The target is a bacterial AB hydrolase-1 domain-containing protein.

Target sequence: MAVHGWFSDRAAYAAMLPHVDRRGFTYVLPDLRGYGEARDIPGSYTTGEAGGDLLALADHLGWERFSLIGHSMGGAVVQRVVAAAPHRVRRLVGVAPVPASGVPMEGEQWQLFADAPDRPENRRAIIDRTTGGRHPAAWLDLMVRHSLEHSDPKALRAWLDSWALEDFHEDIAGAQVPVRIVVGAHDPALTAEVMRQTWLRWYVNAELVELEYAGHYPADETPQELVRAVEDFITADE

Starting minibinder sequence: GQLRIKDEFVVIKFPFPINGKPVAITDVFIDAEVDLDDLRAFLNTIRRAAGDDSEEMKQAIEDFLDEVEEYNNQ

Computed backbone of the complex, before any changes:
Amino acid sequence: MAVHGWFSDRAAYAAMLPHVDRRGFTYVLPDLRGYGEARDIPGSYTTGEAGGDLLALADHLGWERFSLIGHSMGGAVVQRVVAAAPHRVRRLVGVAPVPASGVPMEGEQWQLFADAPDRPENRRAIIDRTTGGRHPAAWLDLMVRHSLEHSDPKALRAWLDSWALEDFHEDIAGAQVPVRIVVGAHDPALTAEVMRQTWLRWYVNAELVELEYAGHYPADETPQELVRAVEDFITADE
Amino acid sequence: GQLRIKDEFVVIKFPFPINGKPVAITDVFIDAEVDLDDLRAFLNTIRRAAGDDSEEMKQAIEDFLDEVEEYNNQ
């Protein structure tokens, strides 16, 4: 299952799909509550609720054991699955993933994020900064437009409190699930050092890959490099 | 539709139930060269999970399997 981030929907992986090795693998791309075709589905809009939704989805697919990919907020969501049902998780990939301890923000930075559900200029500023200011205006405008069209602002505001402020790292610390963390070198917030202090400290079998030409959105920025960083890890049989 | 072939994938839009309501919240991508018996079993698992025991849906699954077989024989 490949789980999208705060400003996305199930289309977050669309640019990646043409580059995957299809043999022996099924990709499942859900919309989380408040996003895409699940835009009007009510809930608490928390990472814990979404973890439960993923387990229910796996049950409906007949999947007893499955791999997870989580981008950003989706990284917090997939860790909720590890916390609740570690035996169900075969392998876990985090793509610029939010740690189980959250992302502390204060003052103007918090306000930038807190207002972003209702302010297109705030979404644009966050996307531009988290990709290192490296993308043209047309690319940023497409990203913002898709985000606005496929999300409920009230859901996003509630989601922010969950992925940024909740700390559940004690529920996953010491977990044995194999983990690969993929970070973009141009992501100024979710850096390799942040991952060493969080994910790589808590998961016993964790490793880190840094993508030289990507920021916070590797699936959109460098899809071929992301697929290579993910595919060998996910498709490896023991 | 909920079942289609695109770019060498079988693509399924799964109406995943939330609070007892079927909603289209998931895309499933499977290699079009998948074993047809495995695909039949998977599509019927999804059909049963959606609570659809209609003969129309069972026939739609068989018609789609024929489409996948024809695609792979070209």

All structures and outcomes described here come from a structural model and are plausible predictions that have not been checked by experiment.

## Variant 1: Asp31Glu+Ile46Val

Asp31Glu+Ile46Val ranks far worse than the starting design. Binder Asp31, on strand 3, forms a salt bridge with target Arg22, while Ile46, on helix 1, rests against target Leu61. A longer acid could misalign the bridge and a smaller valine could loosen the packing, but the variant cannot be placed reliably on the target, and neither mutation can be singled out.

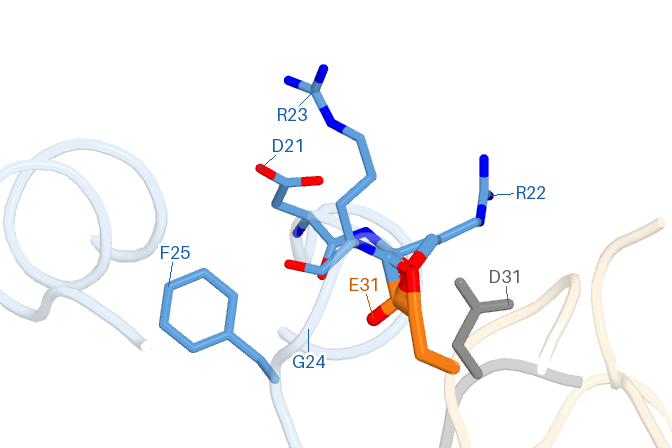
Asp31Glu near target Arg22 and Arg23, with the old side chain in gray, the new one in orange and target residues in blue. Here and below, any dashes link polar atoms that lie close in one sampled model; the text counts only contacts that most of the models share.

## Variant 2: Phe42Pro

The calculation strongly disfavors Phe42Pro. Phe42 reaches from binder helix 1 to target Leu61, and with proline there is no dependable binding mode. Proline removes the aromatic surface and probably disrupts the helix too, since it lacks a backbone NH.

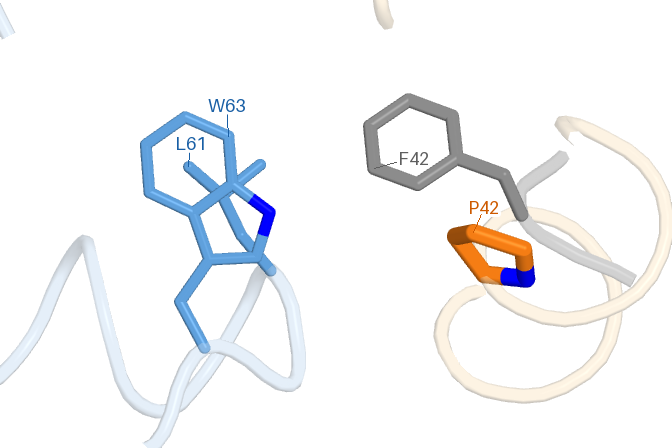
Phe42Pro, laid onto the earlier design's pose, beside target Leu61 and Trp63.

## Variant 3: Pro17Leu

Pro17Leu ranks far better and becomes the running best. On binder strand 2, proline lies against target His60, which leucine only grazes. Elsewhere, binder Pro22, Val23 and Thr45 pick up target Ile41, Asp53 and Leu61, respectively, while binder Phe14 loses His60. Since leucine itself makes so little contact, the benefit probably comes from freeing the strand of proline's backbone constraints.

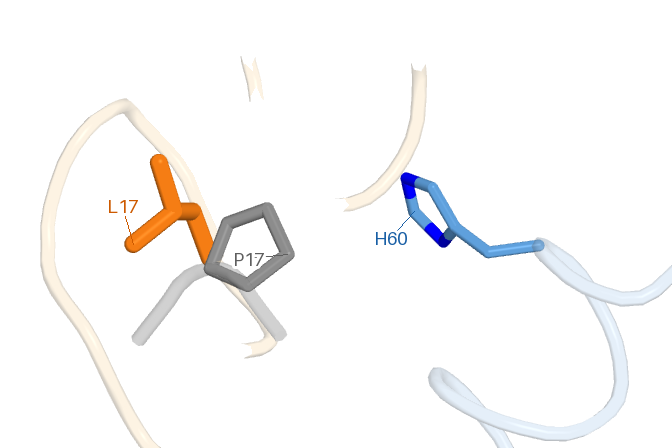
Pro17Leu beside target His60.

## Variant 4: Ala50Leu

Ala50Leu leaves the ranking essentially unchanged and is not kept. Alanine, on binder helix 1, has no lasting target contact, and leucine just reaches target His60. Small gains along binder strand 2 may be offset as Pro22 and Thr45 lose their target contacts.

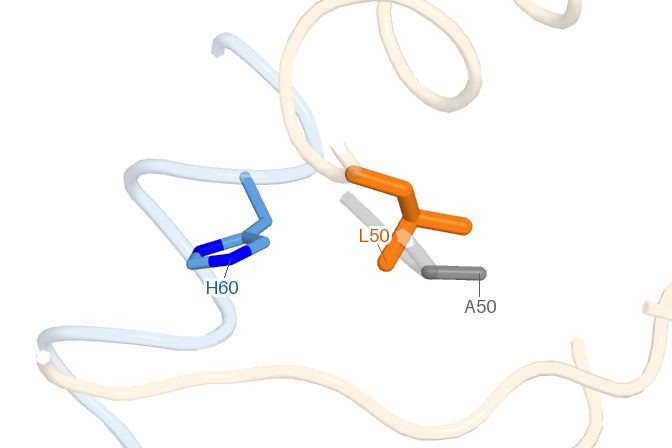
Ala50Leu beside target His60.

## Variant 5: Pro22Ile

Pro22Ile ranks worse than the running best. Either residue, on binder strand 3, meets target Ile41, and binder Phe14 even gains target Leu61, so the contacts do not explain the drop. Proline's rigidity may help shape the backbone here.

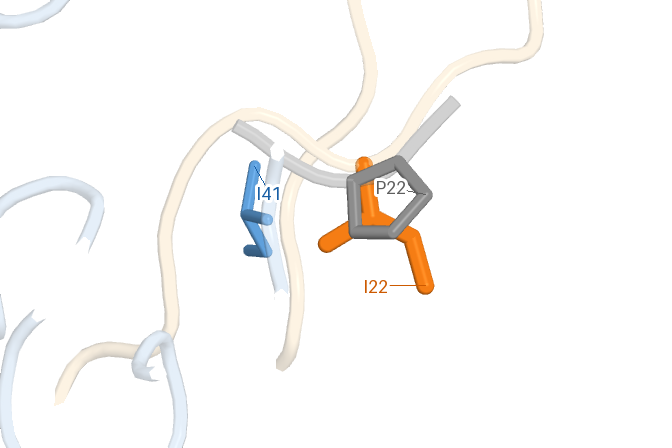
Pro22Ile next to target Ile41.

## Variant 6: Phe9Leu

Phe9Leu is disfavored by the calculation. From binder strand 2, the ring spans Val20 and Arg22 in a target loop, whereas leucine reaches only Arg22. Binder Glu8 gains a salt bridge to that arginine, but this apparently does not make up for the lost hydrophobic contact.

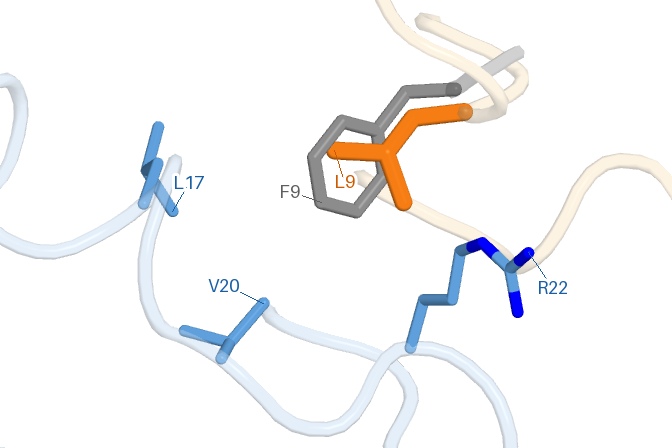
Phe9Leu with target Leu17, Val20 and Arg22.

## Variant 7: Asp7Glu+Glu8Leu

With Asp7Glu+Glu8Leu, the design ranks far worse. In this binder loop, Asp7 only brushes target Arg22, while Glu8 lies against it and makes a backbone-mediated hydrogen bond. Removing an acid beside the arginine is a plausible cause, but the mutations come together and the variant's placement is too uncertain to tell.

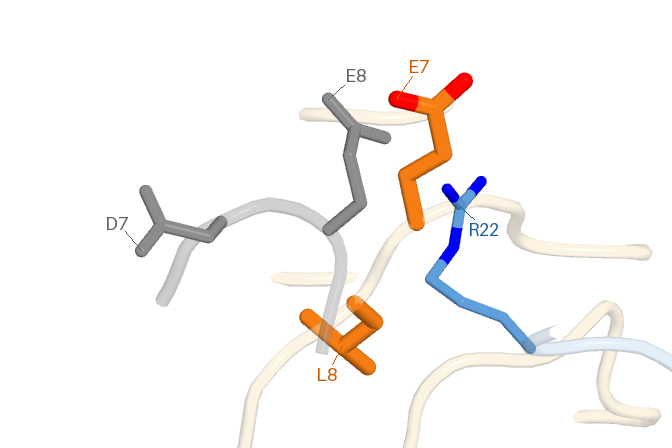
Asp7Glu+Glu8Leu, laid onto the earlier design's pose, near target Arg22.

## Variant 8: Phe16Val

Phe16Val is strongly favored and joins Pro17Leu in the running best. Phenylalanine, on binder strand 2, contacts Ala56, Leu57 and His60 of a target helix; valine keeps Ala56 and Leu57. Binder Phe14 now reaches target His60 and Leu61, and binder Leu17 gains a backbone hydrogen bond to His60, although the Pro22 and Thr45 contacts lapse. A compact, beta-branched residue suits a strand and probably lets its neighbors settle against the helix.

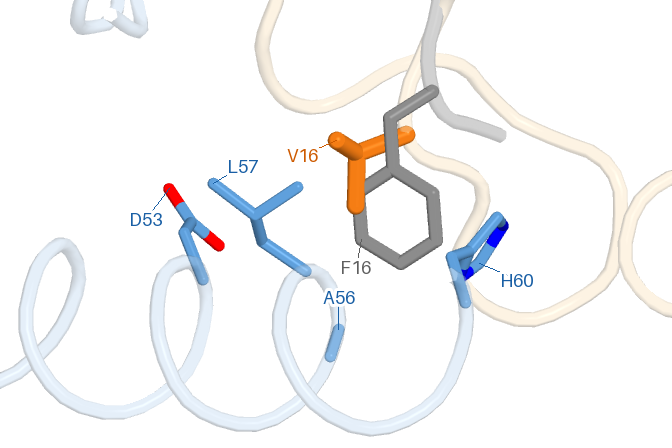
Phe16Val with target Asp53, Ala56, Leu57 and His60.

## Variant 9: Phe29Gln+Ile30Val

Phe29Gln+Ile30Val ranks far worse. Binder Phe29, on strand 3, pairs its backbone with target Tyr27 and lays its ring on target Leu17 and Leu29, while binder Ile30 only skims target Thr26. The variant has no well-defined position on the target. Putting polar glutamine against those leucines is the likelier cause, though it is not tested alone.

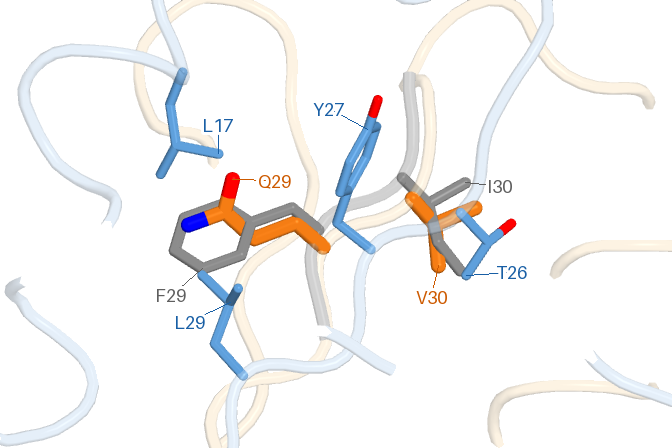
Phe29Gln+Ile30Val with target Leu17, Thr26, Tyr27 and Leu29.

## Variant 10: Asp66Arg

The calculation is indifferent to Asp66Arg, and the running best stands. This position on binder helix 2 makes no persistent target contact with either residue, which presumably explains why even a charge reversal is tolerated.

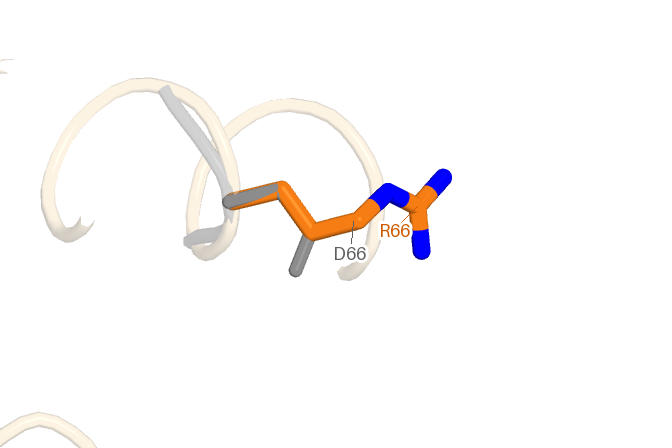
Asp66Arg, with no target residue close enough to be drawn.

## Variant 11: Phe29Tyr+Thr45Arg

Phe29Tyr+Thr45Arg ranks about level with the running best and is not carried forward. Tyrosine preserves the backbone pairing with target Tyr27 and the contacts with target Leu17 and Leu29. On binder helix 1, arginine lies against target Leu61 and Gly62, which threonine only grazes, but the pair brings no net advantage.

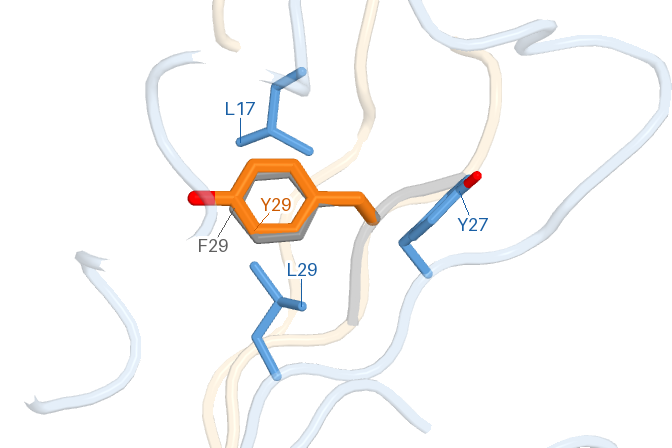
Phe29Tyr with target Leu17, Tyr27 and Leu29.

## Variant 12: Ile30Leu

Ile30Leu makes no appreciable difference to the ranking and is not retained. Leucine, on binder strand 3, meets target Thr26 more fully than isoleucine does, so the extent of this contact seems to matter little.

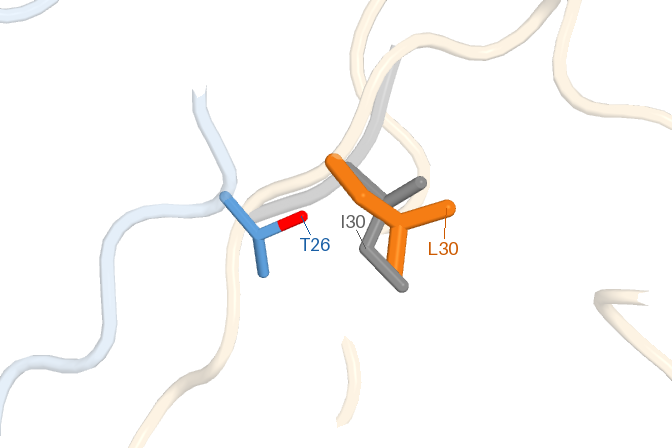
Ile30Leu beside target Thr26.

## Variant 13: Gly1Met+Ala50Leu

Gly1Met+Ala50Leu ranks better, and both mutations enter the running best. The binder's first residue stays out of lasting target contact, Leu50 brushes target His60, and nearby binder Ile46 gains contact with target Leu61. Helix 1 may therefore sit more snugly. Ala50Leu alone is neutral before Phe16Val is present, so the gain could reflect the methionine, the changed background or the combination.

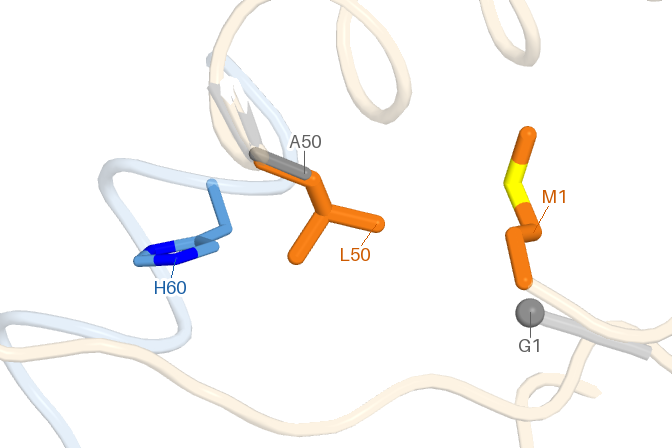
Gly1Met+Ala50Leu, with target His60 drawn.

## Variant 14: Val23Tyr

The calculation disfavors Val23Tyr. Valine, on binder strand 3, touches target Arg33 and Asp53, but tyrosine keeps only Arg33. Binder Thr26 also loses its hydrogen bond to the backbone of target Leu29, suggesting that the bulky ring nudges the strand out of place.

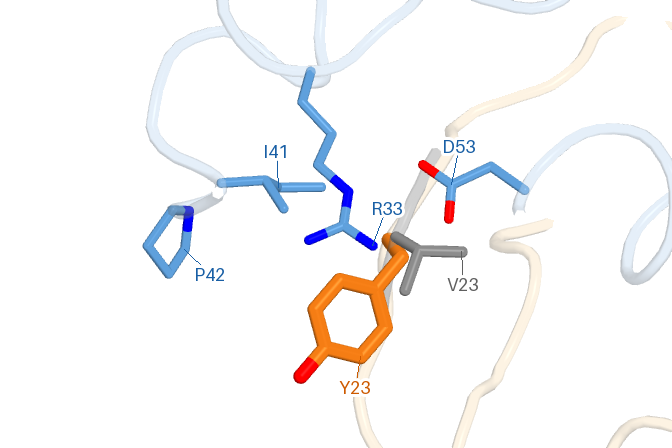
Val23Tyr among target Arg33, Ile41, Pro42 and Asp53.

## Variant 15: Glu8Asp

Glu8Asp is neither favored nor disfavored, and is not kept. The shorter acid in the binder loop still contacts target Arg22 but gives up the backbone hydrogen bond, while binder Asp31 gains contact with target Arg23. That hydrogen bond appears dispensable, at least while the charge remains.

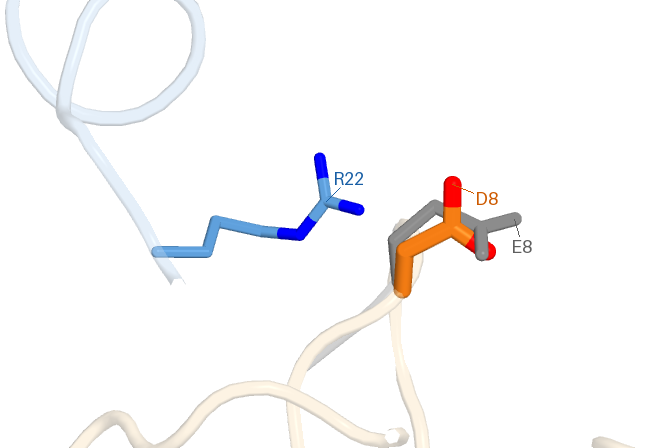
Glu8Asp beside target Arg22.

## Variant 16: Ile25Val

Ile25Val ranks about the same, so isoleucine stays. On binder strand 3, valine retains the backbone pairing with target Asp31 and the contacts with target Glu37 and Ala38, losing only Ile41. The extra reach of isoleucine seems to add little.

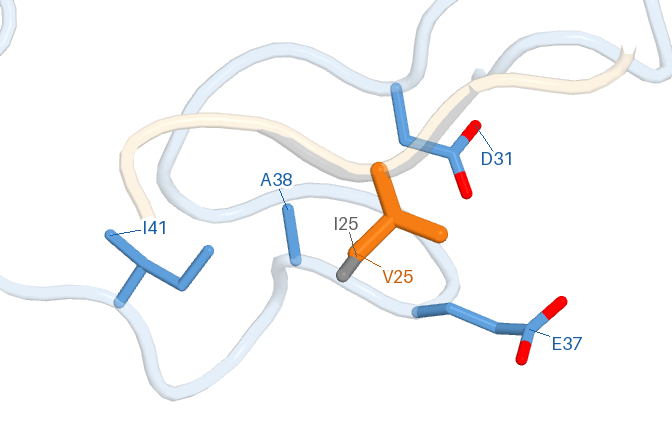
Ile25Val with target Asp31, Glu37, Ala38 and Ile41.

## Variant 17: Phe29Tyr

On its own, Phe29Tyr roughly ties with the running best and is not adopted. Either ring covers target Leu17 and Leu29, and the backbone still pairs with target Tyr27. As in variant 11, the site appears to accept a hydroxyl on the aromatic ring.

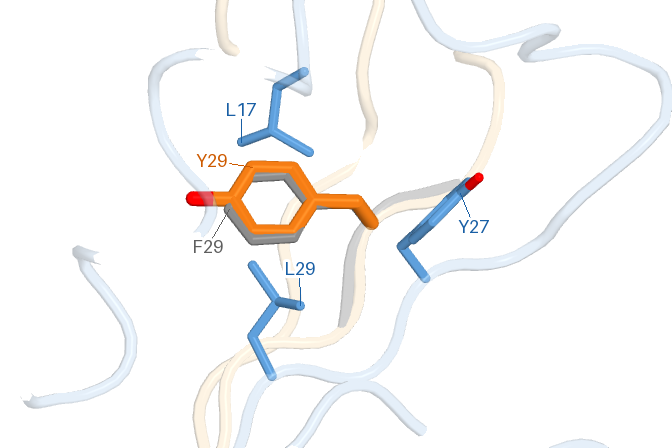
Phe29Tyr beside target Leu17, Tyr27 and Leu29.

## Variant 18: Ile46Phe

Ile46Phe ranks worse. The ring on binder helix 1 keeps target Leu61 and adds His60, but binder Ile30 loses target Thr26. The added bulk may shift the binder at the expense of the strand 3 interface.

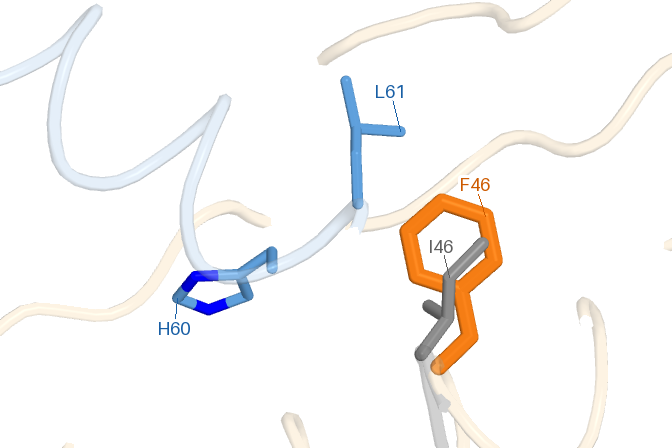
Ile46Phe with target His60 and Leu61.

## The overall best design

The best design is variant 13, which carries Gly1Met+Phe16Val+Pro17Leu+Ala50Leu and ranks far better than the start, with a confidently predicted interface.

Final sequence: MQLRIKDEFVVIKFPVLINGKPVAITDVFIDAEVDLDDLRAFLNTIRRALGDDSEEMKQAIEDFLDEVEEYNNQ

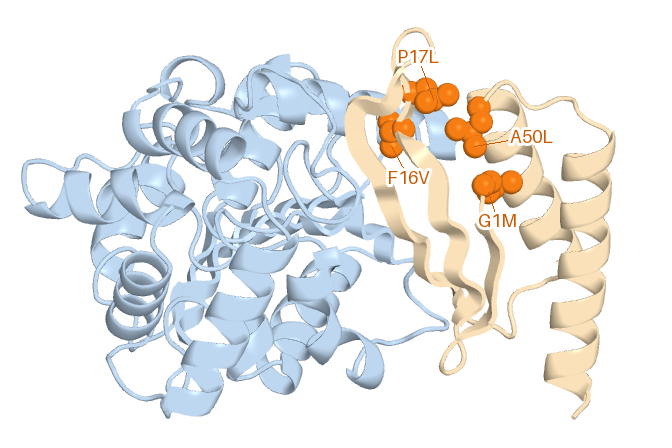
The whole final complex, with the target in pale blue, the binder in pale orange and side chains that differ from the start as orange spheres.

## What this target wants from a binder

The predictions favor a binder that extends the target's sheet, with binder Ile25, Asp27 and Phe29 pairing through their backbones with target Asp31, Leu29 and Tyr27. Along this binder strand, position 29 suits phenylalanine or tyrosine, position 25 isoleucine or valine, and position 30 isoleucine or leucine.

Against the target helix bearing Ala56, Leu57, His60 and Leu61, they favor well-fitted hydrophobic residues: binder Phe14, Phe42 and Ile46, a compact valine at 16, and leucine in place of proline at 17. The last two give the largest gains.

Around these patches, binder Phe9 covers target Val20, and charges are complementary in the model: binder Lys13, Asp27, Asp31 and Glu33 pair with target Glu37, Arg10, Arg22 and Arg23, respectively. Either acid serves at binder position 8.

The predictions disfavor proline at binder position 42, bulky rings at 23 or 46, leucine at 9 and isoleucine at 22. Removing the acid at 8 or the ring at 29, or lengthening Asp31, also looks risky, although that evidence comes only from paired mutations.